# Mutating a minibinder against a bacterial N-acetyltransferase

The target is a bacterial N-acetyltransferase: MIEQGLTAYNAAFGPTAARRPLAVLVRDGAGAALGGVTAYTDRGWLYLDCFWLPDDLRRGGWGSRVLGAAEAEALRRGCRHARLYTYSFQARGFYERHGYTVFGVLEGFPPGHSQIWMRKDLEG

The starting binder is: EEEEEEEEEELVIRIPGIYPFKDEDGEDYTIAVLEFNGEFSPESPEEFLALLELFALAAEEEEEEEEEEEQ

Folding the sequences together gives this model.
């Protein structure tokens, strides 16, 4: 695939959406990384790529703080939407409590489970 | 990966916000929001952890530079 050609082509039609990466780290008082999320914004959407927190942080509500910080940065950048995927054995309820709704399910990935795609309107 | 046309292989991190948080027990935590150049696609938990460590080191370096400027 010729990525340079696609970028040049898209630039002829206006601002090329450049993914603007972001990460949110949870750090303790000493600055040690405890967990976090990697994401990027692109054309008005926050895309939560990888979200990892150890069990203690997930049980302690730190997912909400990480998610909130990522959404706040996306809002500061002008985004109005967010999306992610998670697995049926992981954090669907967590995201639903934060206003995410399912828009797609990939059943059998992995076998016996589902990959669940979710979205949220950041400002409604 | 052909996204580093500018030869910006070195990770450049900016910290647009450091958000202090306290849990219900009063413990101090920070959430650091980082901007960086480049794209990373960790394919395993180990790669993700390594990425988090890279970001943590870069964030500490950035914070040290800020403290030196204030002193």
């Amino acid at each position: 695939m010729i990525e340079q050609g696609l970028t040049a082509y898209n630039a002829a039609f206006g601002p090329t959406a450049a993914r603007r990466p972001l990460a949110v780290l949870v750090r303790d008082g000493a600055g040690a990384a405890l967990g976090g999320v990697t994401a990027y914004t692109d054309r008005g959407w926050l895309y939560l790529d990888c979200f990892w927190l150890p069990d203690d942080l997930r049980r302690g509500g730190w997912g909400s703080r990480v998610l909130g910080a990522a959404e706040a940065e996306a809002l500061r950048r002008g985004c109005r939407h967010a999306r992610l995927y998670t697995y049926s054995f992981q954090a669907r309820g967590f995201y639903e409590r934060h206003g995410y709704t399912v828009f797609g399910v990939l059943e059998g990935f992995p076998p016996g489970h589902s990959q669940i795609w979710m979205r949220k309107d950041l400002e409604g | 990966e052909e996204e580093e046309e500018e030869e910006e292989e070195e990770l450049v991190i900016r910290i647009p916000g450091i958000y202090p948080f306290k849990d219900e027990d009063g413990e101090d935590y920070t959430i650091a929001v980082l901007e960086f150049n480049g794209e990373f696609s960790p394919e395993s938990p180990e790669e993700f952890l390594a990425l988090l460590e890279l970001f943590a080191l870069a964030a500490e370096e950035e914070e040290e530079e800020e403290e030196e400027e204030e002193q």

All structures and binding effects described here come from computation, and only experiments could confirm them.

1. What does P16E/I31V/F36M/F48N do to the starting binder? Computed binding goes down sharply, and the start remains the current lead. Originally, binder Ile31 rests against target Trp62 and Arg65, binder Phe36 covers target Pro21, Leu22 and Ala23, and binder Phe48 meets target Val37, Thr38, Cys50 and Trp52. The mutant cannot be placed reliably. Polar asparagine may suit that last, largely nonpolar patch poorly, but no single mutation can be blamed.

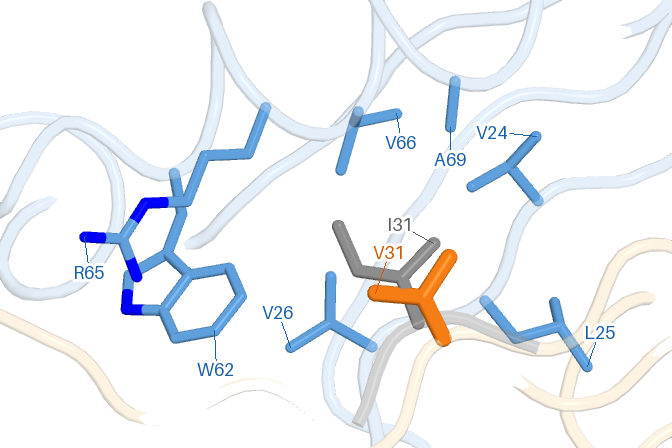
I31V near target Trp62 and Arg65, with the old side chain gray, the new one orange and target residues blue. Dashes in these pictures mark polar contacts in a single prediction; only those that persist from model to model count as bonds in the text.

2. How does I18F/F36D/E39D/L49I fare? It sends computed binding far down, leaving no dependable model of the complex. In the current lead, binder Ile18 and Glu39 only graze the target, while binder Leu49 touches target Trp52. Putting a charge where binder Phe36 covers nonpolar residues is a plausible cause, though it is not isolated here.

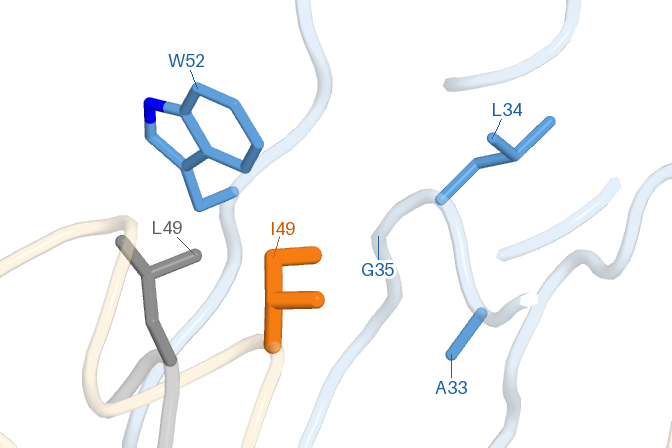
L49I beside target Ala33, Leu34, Gly35 and Trp52.

3. What follows from A32V alone? Computed binding goes up, and this mutant becomes the current lead. On the binder's second strand, Val32 keeps the backbone hydrogen bond to target Leu25 and adds packing against target Leu25 and Arg27. Valine favors strands and probably fills space that alanine leaves open. Elsewhere, binder Pro16, Leu49 and Leu52 gain contacts with target Glu73, Leu34 and Gly36, respectively.

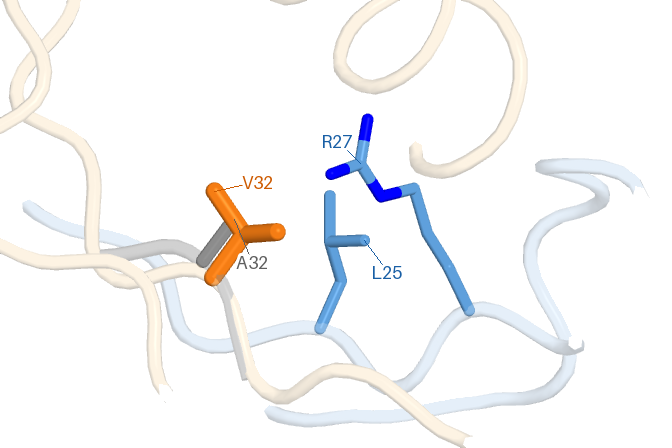
A32V with target Leu25 and Arg27.

4. Does D28P change anything? Yes, computed binding goes down. This second-strand binder position keeps its backbone hydrogen bond to target Gly29, so the contacts do not explain the loss. Proline's ring may restrict the strand unfavorably.

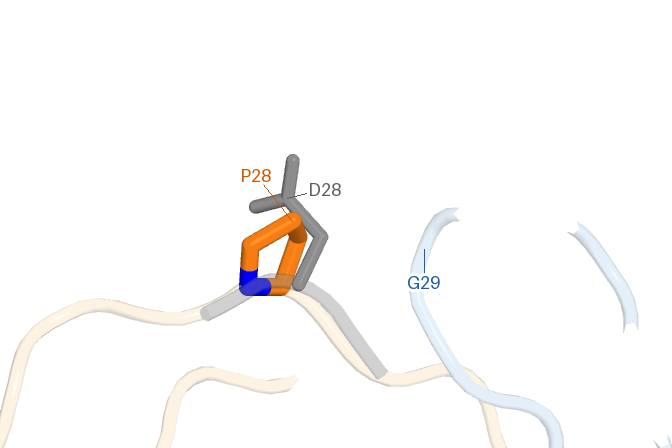
D28P next to target Gly29.

5. What is the effect of F48W in the binder's helix? Computed binding falls. Tryptophan covers the same patch as phenylalanine and adds a hydrogen bond to target Thr38. However, binder Leu49, Leu52 and Glu53 lose their respective contacts with target Leu34, Gly36 and Ala33, suggesting that the larger ring displaces the helix.

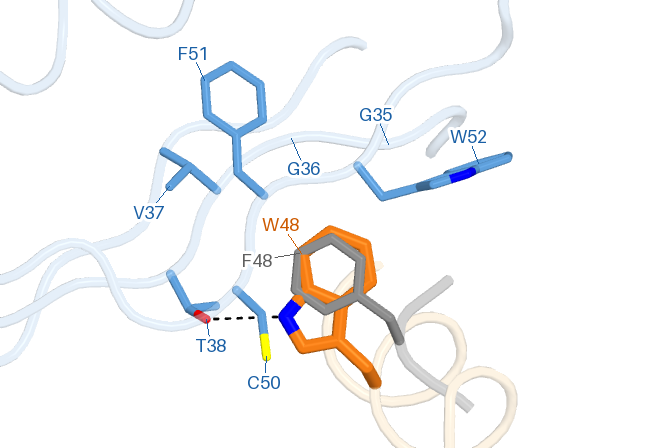
F48W among target Val37, Thr38, Cys50 and Trp52.

6. Where does T30Y leave the design? Computed binding stays about level, and the current lead is retained. The second strand keeps its backbone hydrogen bond to target Arg27, and the new ring lies against target Arg27 and Asp28. Binder Ala56 meanwhile loses touch with that arginine, so gain and loss may cancel.

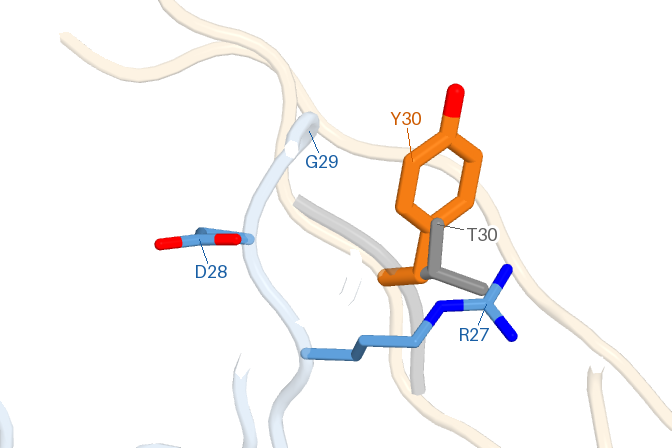
T30Y alongside target Arg27, Asp28 and Gly29.

7. What happens with F36G? Computed binding drops steeply, and no trustworthy bound arrangement emerges. Glycine removes the side chain that covers target Pro21, Leu22 and Ala23, and it makes the backbone more flexible. This lone mutation suggests that binder position 36 anchors the second strand.

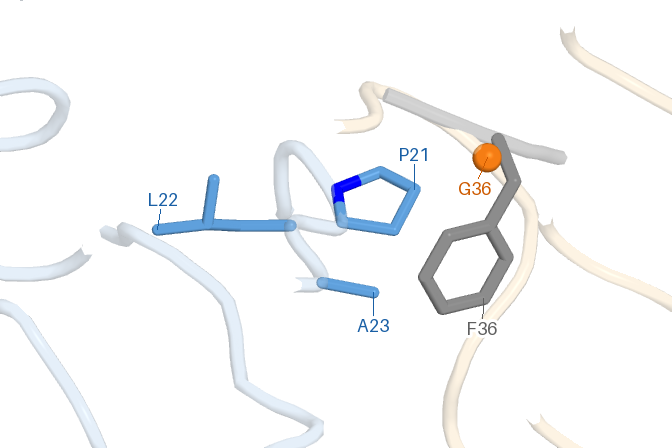
F36G opposite target Pro21, Leu22 and Ala23.

8. How does Y29W/I31W/E35W/E39R compare with the current lead? Computed binding is far lower, and the mutant's placement is uncertain. In the lead, binder Tyr29 and Ile31 both touch target Trp62, binder Glu35 forms salt bridges with target Arg20 and Arg77, and binder Glu39 pairs with target Arg19. The tryptophans may crowd the strand, and losing both acids probably suits those arginines poorly, but the effects cannot be separated.

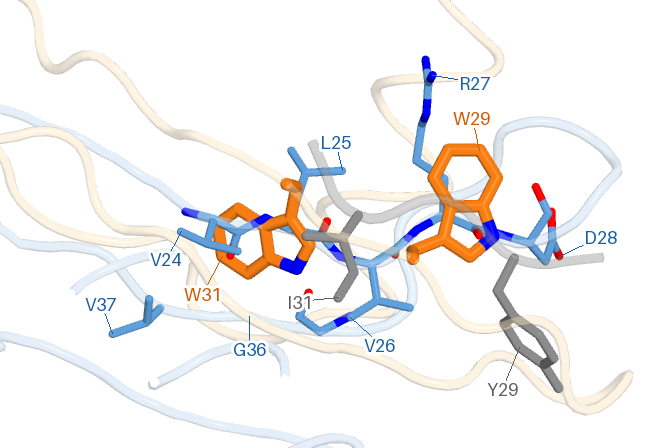
Y29W and I31W, overlaid on the earlier design's pose, near target Val24 to Asp28 and Gly35 to Val37.

9. What comes of V33I/L34A/L49R/E63K? Computed binding goes down. On the binder's strand, Ile33 still touches target Glu73 but not Val24, and Ala34 keeps only the backbone hydrogen bond to target Ala23. In the helix, binder Arg49 gives up leucine's packing on target Ala33 and Leu34, and binder Lys63 loses the salt bridge to target Arg27. New links from binder Ser41 to target Asp49 and binder Glu60 to target Arg27 apparently fail to compensate.

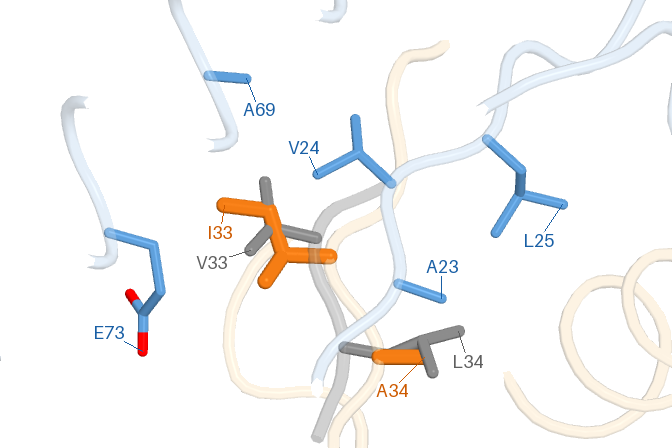
V33I and L34A with target Ala23, Val24, Leu25 and Glu73.

10. Does E63D matter? It lowers computed binding. Aspartate keeps the charge but is one carbon shorter, and probably cannot reach target Arg27 from this helix position, since the salt bridge disappears. Binder Glu60 pairs with the arginine instead, while binder Leu49, Leu52 and Ala56 each lose packing, perhaps because the helix shifts.

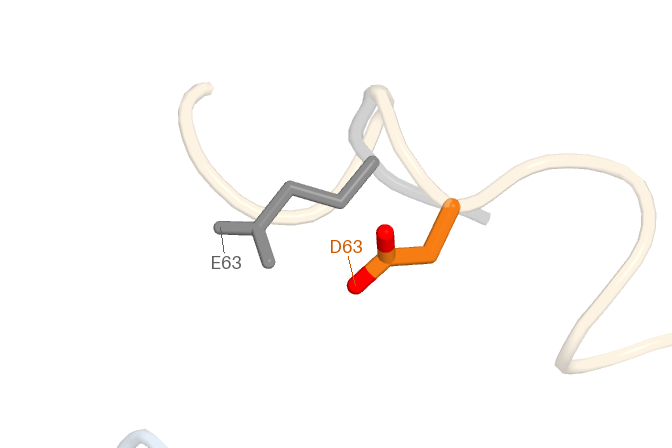
E63D, with the old binder overlaid on the new pose and no target residue near enough to draw.

11. Which way, if either, does E35S move the prediction? Computed binding moves down. On the second strand, serine trades the salt bridges with target Arg20 and Arg77 for a hydrogen bond to the latter. A short, neutral side chain likely complements this positive patch less well. Binder Phe36, Leu49 and Leu52 also lose some packing.

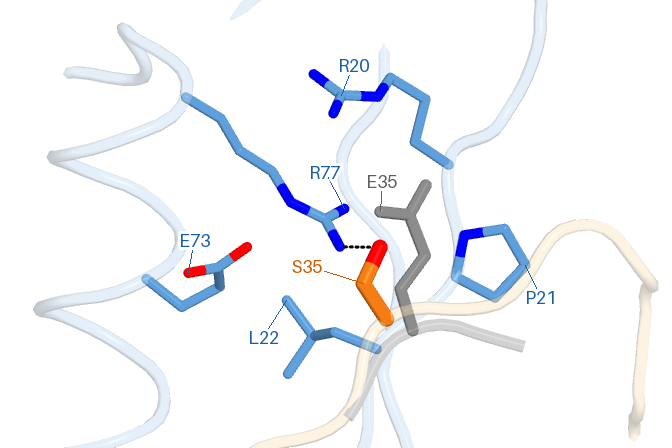
E35S near target Arg20, Glu73 and Arg77.

12. What results from P16W/Y29D/P45R/E53S? Computed binding declines. Binder Tyr29 lies against target Val26, Leu34, Leu57 and Trp62, whereas aspartate touches only target Arg27 and Trp62. Binder position 16 switches from target Glu73 to Arg76, binder Arg45 still meets target Trp52, and binder Ser53 lacks the hydrogen bond to the backbone of target Ala33. Charge facing the nonpolar patch at binder position 29 is one possible cause among several.

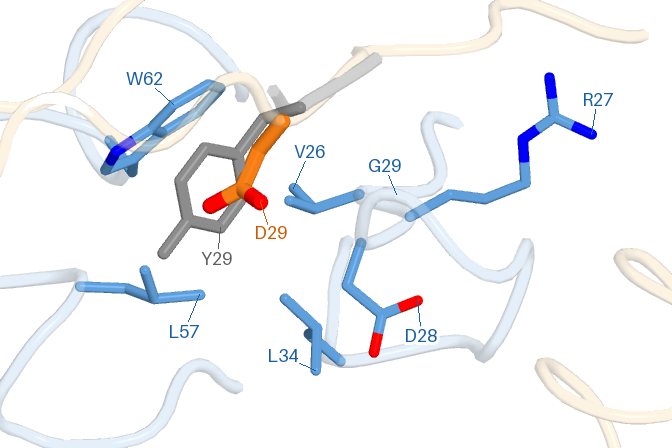
Y29D amid target Val26, Arg27, Leu34, Leu57 and Trp62.

13. How does the design respond to Y29M/G38R/S41H/F48L? Computed binding rises, and all four mutations join A32V in the current lead. Binder Met29 keeps tyrosine's contacts with target Leu34 and Trp62, exchanging target Val26 and Leu57 for Asp28. In the binder's loop, Arg38 only brushes target Pro21, as glycine does, while His41 hydrogen-bonds to target Asp49 where serine has no stable partner. Binder Leu48 leaves target Gly36 to Thr38 and sits against target Cys50, Phe51 and Trp52. The added polar link and rearranged packing may both help, but neither is tested alone.

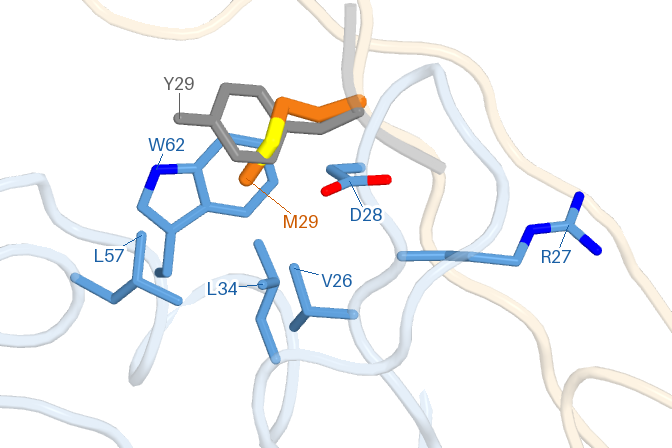
Y29M with target Asp28, Leu34 and Trp62.

14. What about F40V in the binder's loop? Computed binding is essentially unchanged, so the current lead keeps Phe40. Phenylalanine only skims target Thr38 and Asp49, while valine settles against that threonine and binder Leu49 gains contact with target Trp52. These additions seem to count for little.

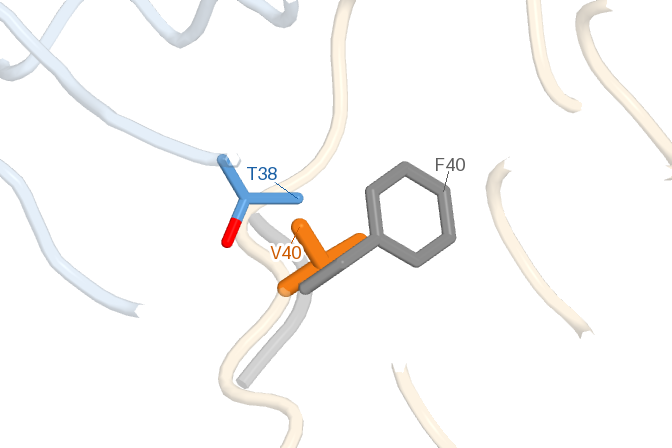
F40V beside target Thr38.

15. What does F36L do? Computed binding goes up, making this mutant the current lead. Binder Leu36 still covers target Pro21 and Leu22, gives up target Ala23, and gains a backbone hydrogen bond to target Pro21. Leucine may let the strand approach more closely while supplying nonpolar bulk that glycine lacks. The gain comes despite binder Glu35 losing its salt bridge to target Arg77.

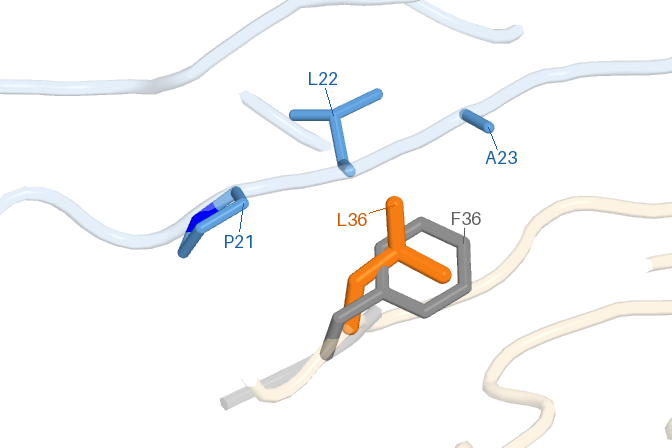
F36L opposite target Pro21, Leu22 and Ala23.

16. How does E35A/H41D/L48Q/F55W turn out? Computed binding goes far down, with no reliable bound structure, and the current lead stands. Binder Ala35 cannot form the salt bridge to target Arg20, and binder Asp41 would face the like charge of target Asp49. Binder Gln48 would bring a polar group to target Phe51 and Trp52, and binder Trp55 enlarges the ring resting on target Ala23. Any of these could contribute.

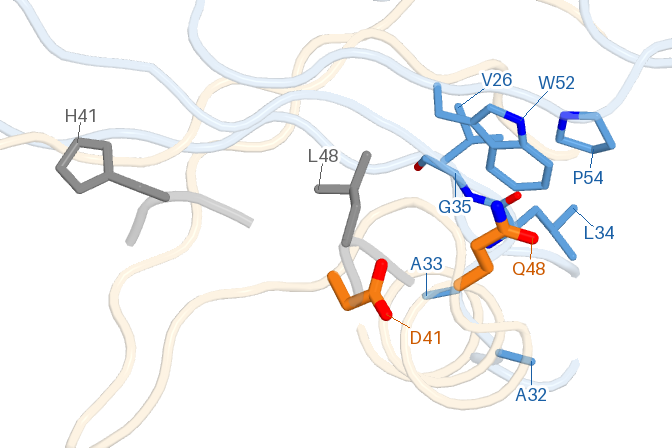
L48Q and H41D, overlaid on the earlier design's pose, with target Ala33, Leu34, Gly35 and Trp52.

The best design carries Y29M/A32V/F36L/G38R/S41H/F48L, and its computed binding is far above the start's, with a confidently predicted interface: EEEEEEEEEELVIRIPGIYPFKDEDGEDMTIVVLELNREFHPESPEELLALLELFALAAEEEEEEEEEEEQ

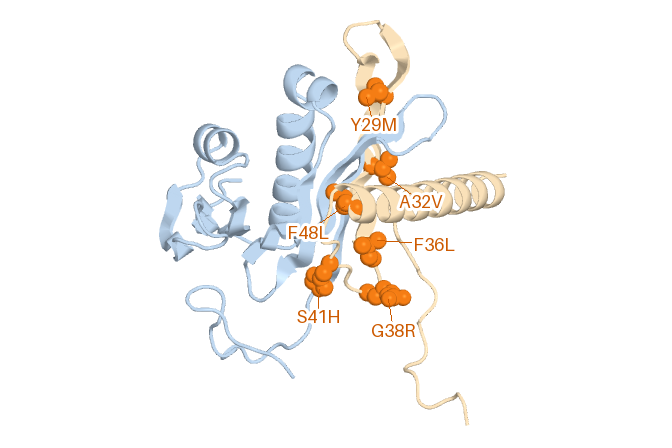
The final complex, with the target pale blue, the binder pale orange and the mutated side chains as orange spheres.

The predictions favor a binder whose second strand, from position 28 to 36, pairs through its backbone with the target stretch from Pro21 to Gly29. Moderate nonpolar side chains suit this strand, with the clearest evidence for binder Val32 and Leu36, each isolated by a single mutation. Binder Phe21, Met29 and Ile31 cover target Trp62. Along the helix, binder Leu48 meets target Cys50 to Trp52, and binder Leu49 and Leu52 lie over target Ala33 to Gly36.

Around this core, the predictions favor glutamate at binder positions 35 and 63, reaching target Arg20 and Arg27. Binder His41 opposite target Asp49 may also help, though it arrives only in a group. They disfavor proline at binder position 28, serine at 35, glycine at 36, tryptophan at 48 and aspartate at 63. Less certainly, the combined mutants argue against charged or strongly polar side chains at binder positions 29, 36, 48 and 49.